User: What is the target?

Advisor: It is a protein from the bacterium Photorhabdus luminescens subsp. laumondii TTO1, encoded in genome segment 13/17. The site is mostly helical and rich in arginine.

User: Here is the target sequence: MHISLPHWICEEDMQLFATRLKEAREARKMTQARLAELLNVDRRVYNRWERGASVPQLDAVVRIAQVLQSSLDSLVGLEPMTPPQIHNPRLQALVMQMDSLSDEDQQALIVLMDSLLKRSKMTQLLTS

And the starting minibinder, 83 residues long: NEKKKKRKERRERRFKKRRQIYRQFDEAGINSDGIEDDDDEDDDDYDINAEIRRIMRILYPKYPKRMRLLFRSHPYLRALFLQ

Modelled complex:
């Protein structure tokens, strides 16, 4: 069964993704065949993405961004709704749900995230 | 179930063959970007060898020296091209 996109995804959005995908690939000087190989997808499938004939599933978009070292925003062409830009789509999905948490639970997450970021920054300073 | 298994095996075989051939094009410096493949792989009349031959016949005028070198390195591609 082909996955049907919602009616709010129009041909213009598919063509924008296709254009940005092509630009990102060409910036890396890769052929379609080479990128399809790195993504472990058929070149036929990849070619349809670049023509705007289909849109990859979210997990494939993440792999594309990783291989091309591009942000998700630069590839998808949709204006991100607030909240903040998070390139990991699994983390992005979780963040979208966090606003439904109690204020106490949200504060606990903020403290944890702040602590992890400070630890990461300190580790970088001490090992460089 | 047997029909689904045969279709999956056929798709996997064709996937691996296309990947190998496009890798060989890339190693030879032959750019196949923009060439559209046949859309209906599950059609009983689909012939992957005919599709690859069509692609090579589009590429040969663009890269005649590199195609000749490719054929020397990979005689099965030459045989397929000449069919």
């Amino acid at each position: 069964m082909h996955i049907s996109l919602p009616h709010w995804i129009c041909e213009e959005d598919m063509q924008l993704f296709a254009t940005r995908l092509k630009e990102a690939r060409e910036a890396r000087k890769m052929t379609q065949a080479r990128l399809a190989e790195l993504l472990n997808v058929d070149r036929r499938v990849y070619n349809r993405w670049e023509r705007g004939a289909s849109v990859p599933q979210l997990d494939a978009v993440v792999r594309i961004a990783q291989v091309l070292q591009s942000s998700l925003d630069s590839l998808v062409g949709l204006e991100p709704m607030t909240p903040p830009q998070i390139h990991n789509p699994r983390l992005q999905a979780l963040v979208m749900q966090m606003d439904s948490l109690s204020d106490e639970d949200q504060q606990a997450l903020i403290v944890l995230m702040d602590s992890l970021l400070k630890r990461s920054k300190m580790t970088q300073l001490l090992t460089s | 179930n047997e029909k689904k298994k045969k279709r999956k095996e056929r798709r996997e075989r064709r996937f691996k063959k296309r990947r190998q051939i496009y890798r060989q094009f890339d190693e030879a410096g032959i750019n196949s970007d923009g060439i559209e493949d046949d859309d209906d792989e599950d059609d009983d009349d689909y012939d992957i060898n005919a599709e690859i031959r069509r692609i090579m016949r589009i590429l040969y005028p663009k890269y005649p020296k590199r195609m000749r070198l490719l054929f020397r390195s990979h005689p099965y591609l030459r045989a397929l091209f000449l069919q």

How do they meet?

Advisor: All structures and binding outcomes here are computed, with none measured experimentally. The binder's first helix lies against target T31, A33, E37 and N40 through R44. The acidic loop after it reaches target R25, R43, R44 and R51. Each round alters the best design so far, called the reference.

User: What does the replacement F15L do?

Advisor: Predicted affinity decreases. F15, in the binder's first helix, rests against target V41 and D42, and with leucine the binder cannot be placed reliably. The smaller side chain probably covers that patch less well.

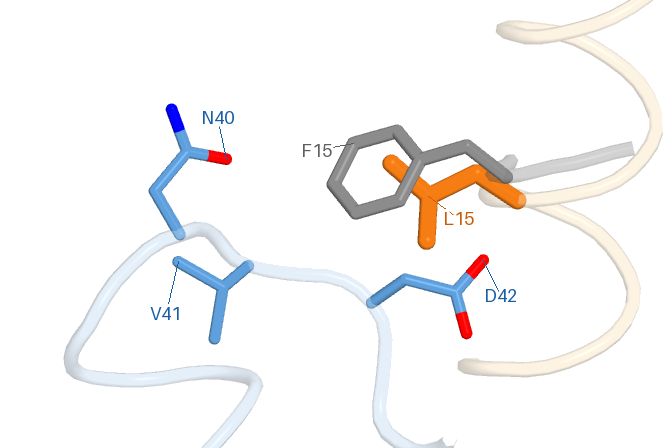
F15L beside target N40, V41 and D42, with the old side chain gray, the new one orange and target residues blue. Only one of the repeated predictions is pictured each time, with dashes for its possible hydrogen bonds; a bond that most other predictions lack is treated as absent in the text.

User: And E12Q, in the same helix?

Advisor: Computed binding is about the same, so the reference stays. Neither side chain makes lasting contact with the target.

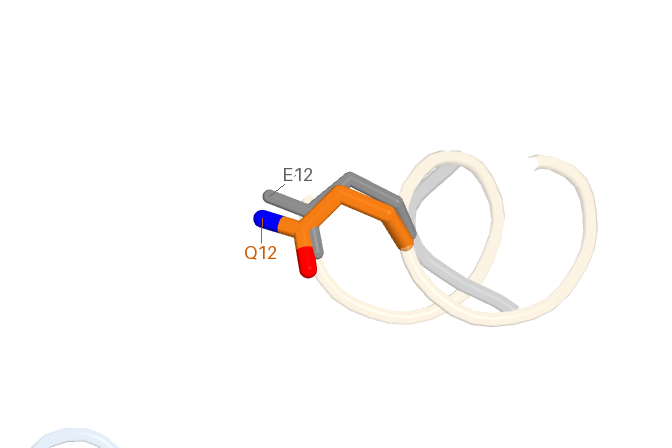
E12Q, with no target residue near enough to draw.

User: How does R19K fare?

Advisor: It is predicted to be harmful. The binder's helical R19 lies against target E37 and hydrogen-bonds to target N40. Lysine keeps the charge but leaves the binding mode uncertain, suggesting that arginine's reach and branched tip matter.

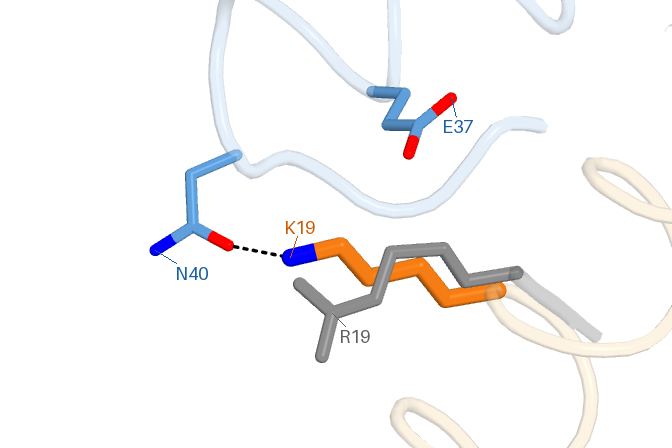
R19K with target E37 and N40.

User: What about Y22T?

Advisor: Computed binding goes down sharply. Y22 extends from the first helix to target A33 and R43, hydrogen-bonding to the latter. Threonine gives no dependable pose, perhaps because it is too short to fill that space.

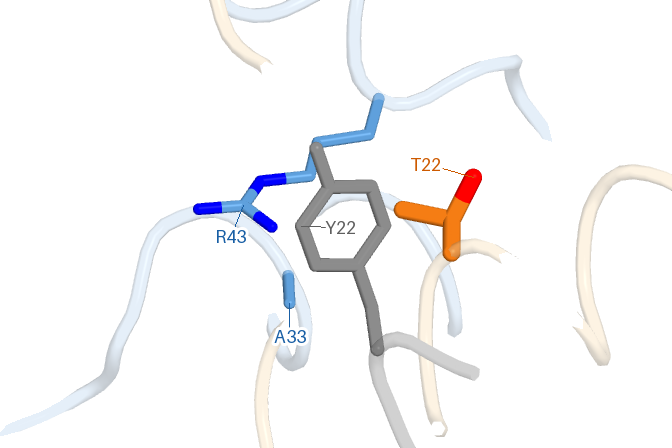
Y22T with target A33 and R43.

User: And Y22F?

Advisor: Predicted affinity increases, and this becomes the reference. Phenylalanine still touches target A33 and R43, without the hydrogen bond. Binder S32 also loses its bond to target R43, and binder E36 its salt bridge to target R51, so the contacts don't explain the gain. Taken with threonine, this suggests the ring matters more than the hydroxyl.

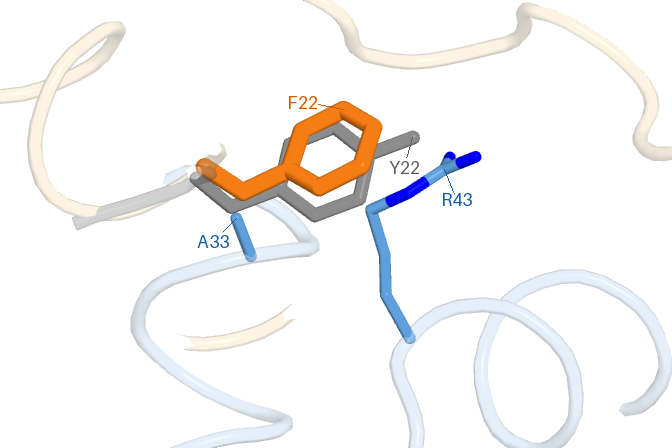
Y22F with target A33 and R43.

User: What happens in the round combining F22Y, G34D and D37E?

Advisor: The predicted effect is positive, and all three carry forward. The restored tyrosine sits against target A33 and R43. In the binder's loop, G34 grazed target Q32 and N47, whereas D34 grazes R43. Binder E37 keeps the aspartate's salt bridge to target R43 and its contact with R44.

Elsewhere, the backbones of binder S32 and D33 gain bonds to target R43, and binder E36 pairs with target R51 again, while binder D39 and E51 lose links to target R44. The loop may sit better, but no single replacement can be credited.

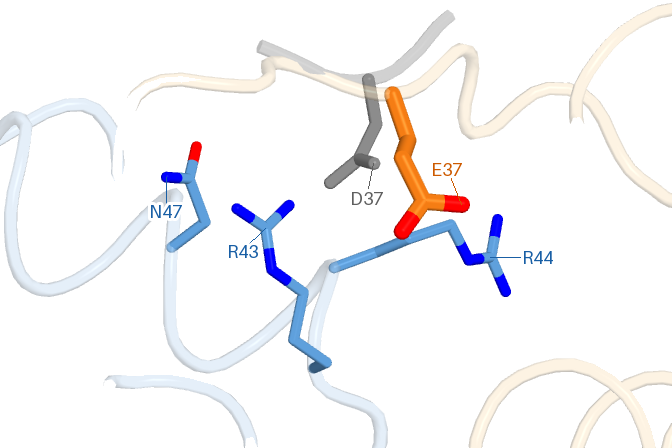
D37E with target R43, R44 and N47.

User: What does L80I do?

Advisor: It is predicted to be harmless but no real help, and is not kept. Neither residue at this position in the binder's fourth helix steadily touches the target.

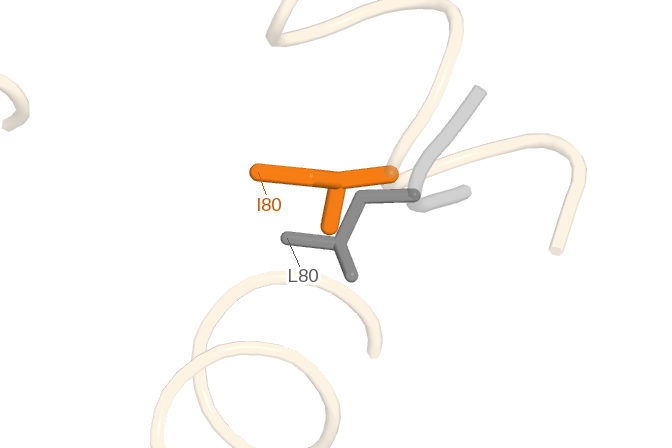
L80I, with no target residue near enough to draw.

User: How about E41Y, in the loop?

Advisor: This is expected to be a weaker binder. E41 forms a salt bridge with target R44, while tyrosine finds no stable partner. Target R44 also loses its packing with binder R18, though it gains a bond to binder D38's backbone. The missing charge pair is a likely cause.

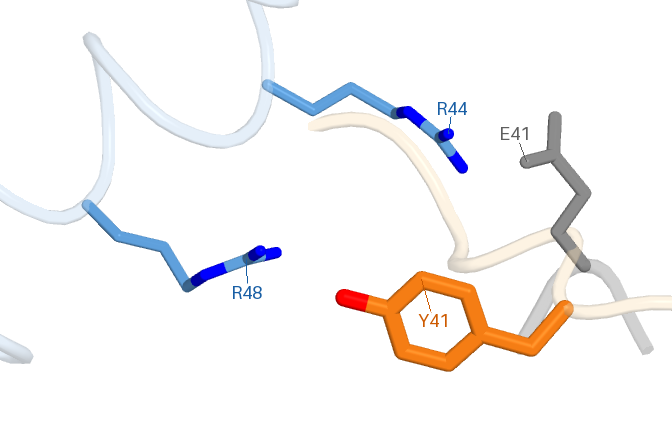
E41Y with target R44 and R48.

User: And S32N?

Advisor: Computed binding goes down. This loop position keeps its backbone bond to target R43, and asparagine adds packing there. However, binder D33 loses its own bond to that arginine, binder D26 stops packing against target T31, and binder E37 nears the like-charged target D42. These shifts may outweigh the added packing and a new backbone bond from binder D38 to target R44.

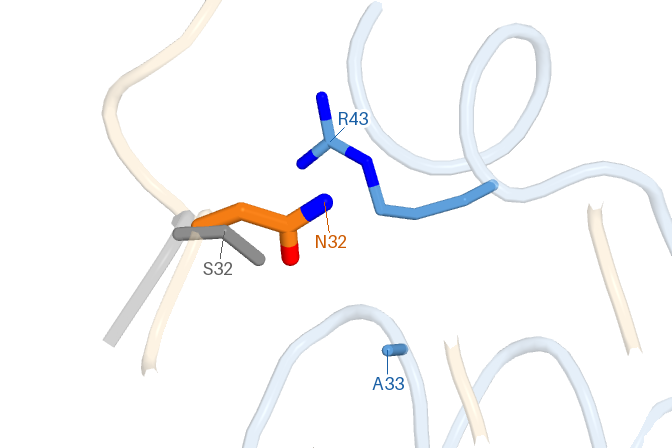
S32N with target A33 and R43.

User: What comes of D39E?

Advisor: The replacement is predicted to be helpful and joins the reference. Binder D39 formed a salt bridge with target R48; E39 instead bonds to target R44 through its backbone. Its loop neighbors gain contacts too: D38 pairs with target R48, and the I35 and E37 backbones bond to target N47 and R48, respectively. One extra methylene seems to let the loop settle differently without changing its charge.

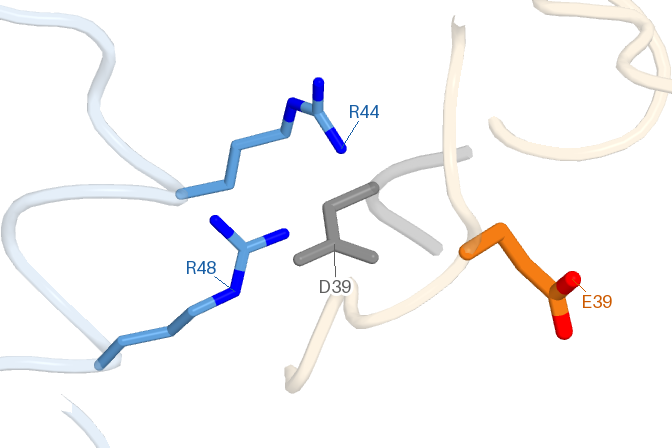
D39E with target R44 and R48.

User: What about E37W in the binder?

Advisor: Predicted affinity decreases steeply. The glutamate engaged three target arginines: R43 by a salt bridge, R44 by packing and R48 through its backbone. With tryptophan, no trustworthy arrangement emerges. A bulky, neutral ring probably fits poorly in this charged cluster.

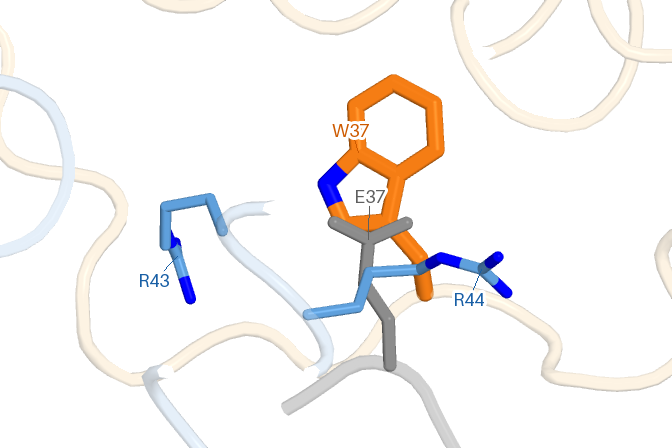
E37W with target R43 and R44.

User: And F15Y, D38Q and E41K together?

Advisor: The predicted effect is strongly negative. Binder Y15 keeps contact with target D42 but exchanges packing against V41 for a hydrogen bond to N40. Binder Q38 trades salt bridges with target R48 and R51 for a backbone bond to R44, and binder K41 loses the bridge to that residue. New bridges from binder E39 and D40 apparently do not compensate. A less acidic loop is a plausible cause, though this round cannot apportion blame.

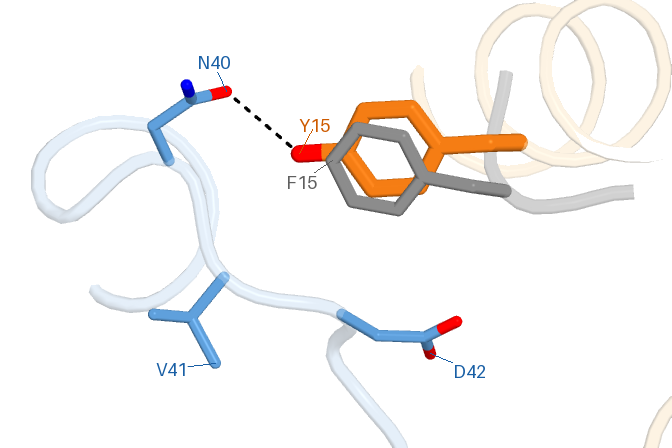
F15Y with target N40, V41 and D42.

User: How do K6R, E41D and H74N fare as a group?

Advisor: Computed binding goes down a long way. Binder positions 6, in the first helix, and 74, in a later loop, have no steady target contact before or after. Binder D41 still pairs with target R44 but sits near the negative target D42, and binder Y22, I35 and E37 lose hydrogen bonds. The shorter acid may be responsible, but it is not tested alone.

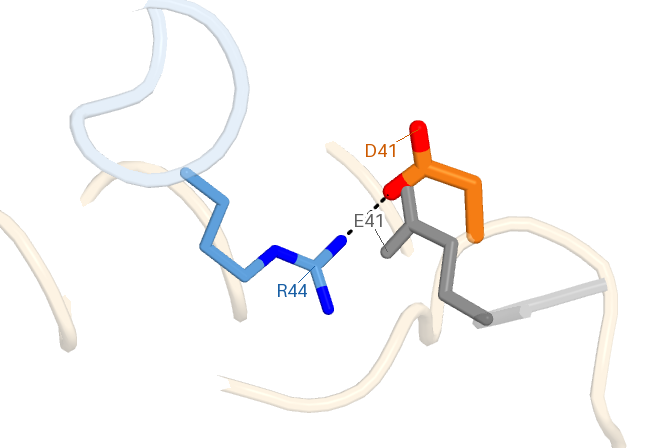
E41D with target R44.

User: What about E36W, E39Q and E41Y?

Advisor: This design is expected to be a much weaker binder. W36 still leans on target R51 but loses the salt bridge, and Q39 keeps the backbone bond to target R44. Y41 gives up its bridge for packing against target D42 and R44 and a hydrogen bond to D42. Binder R18 and Y22 also lose interactions. Removing three negative charges facing the arginines probably costs more than the new contacts return.

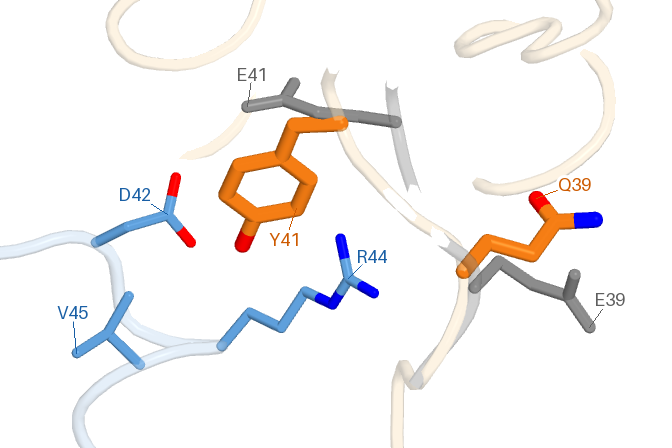
E41Y and E39Q with target D42, R44 and V45.

User: What does D38N do alone?

Advisor: It is predicted to be very harmful. Binder D38 bridges target R48 and R51, whereas asparagine only brushes R44. Binder E39 picks up target R48, but binder R18, Y22 and I35 each lose an interaction. Since aspartate and asparagine are similar in size, charge is the likely explanation.

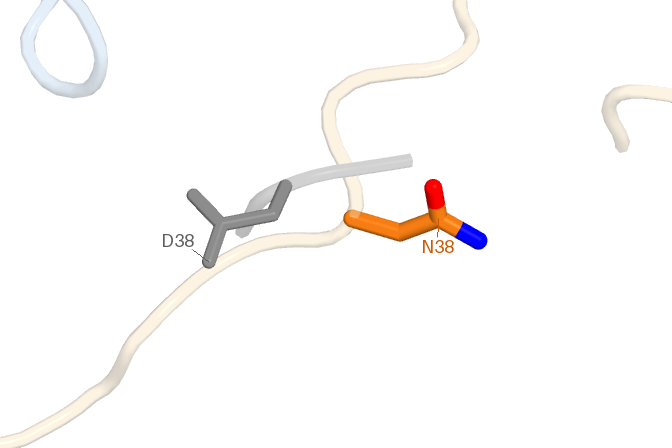
D38N, with the old binder overlaid on the new pose and no target residue near enough to draw.

User: And E41Q?

Advisor: Predicted affinity decreases greatly. The salt bridge to target R44 disappears, and glutamine holds no steady contact. Binder E37 takes up that arginine, but backbone bonds to target N47 and R48 are lost. As with tyrosine here, the missing charge appears to matter.

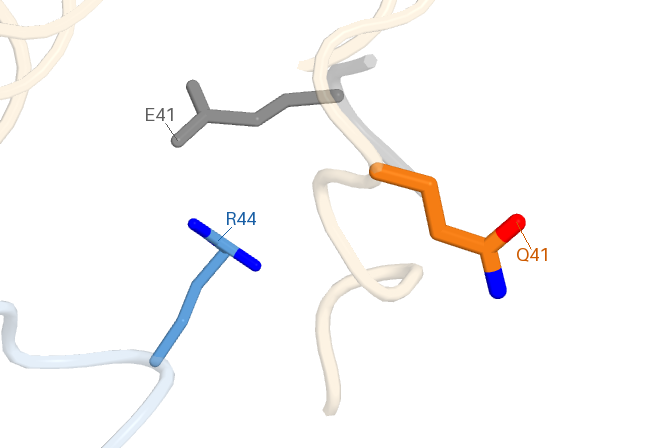
E41Q with target R44.

User: Which design comes out best overall?

Advisor: The one carrying G34D, D37E and D39E, with position 22 back to tyrosine. It is expected to be a far stronger binder than the start, and its interface is modelled with confidence.

Its sequence is: NEKKKKRKERRERRFKKRRQIYRQFDEAGINSDDIEEDEDEDDDDYDINAEIRRIMRILYPKYPKRMRLLFRSHPYLRALFLQ

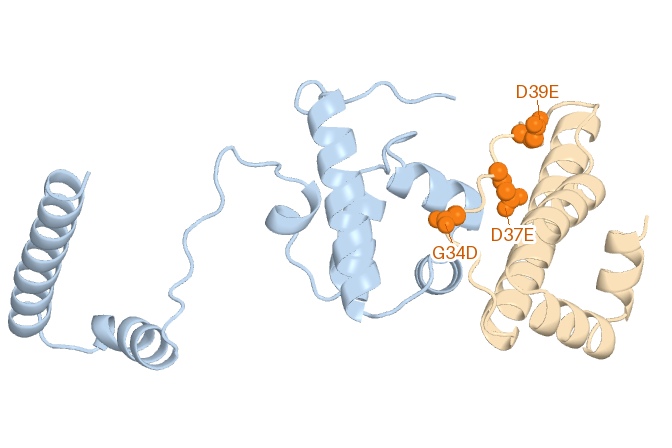
The final complex, with the target pale blue, the binder pale orange and side chains that differ from the start as orange spheres.

User: So what does this target want from a binder?

Advisor: The predictions favor a helix bearing aromatics and arginines, followed by an acidic loop. On the helix, F15 covers target V41 and D42, and phenylalanine or tyrosine at 22 meets target A33 and R43. Binder R19 reaches target E37 and N40. Binder R18, R23, D26 and the loop's D33 also make contacts, but are never varied.

In the loop, they favor serine at 32 and acids facing the target's arginines: E36 for R51, E37 for R43, D38 for R48 and R51, and E41 for R44, which E39 also holds through its backbone. They argue against smaller, nonaromatic side chains at 15 or 22, lysine at 19, asparagine at 32, tryptophan at 37, and removing the charge at 38 or 41.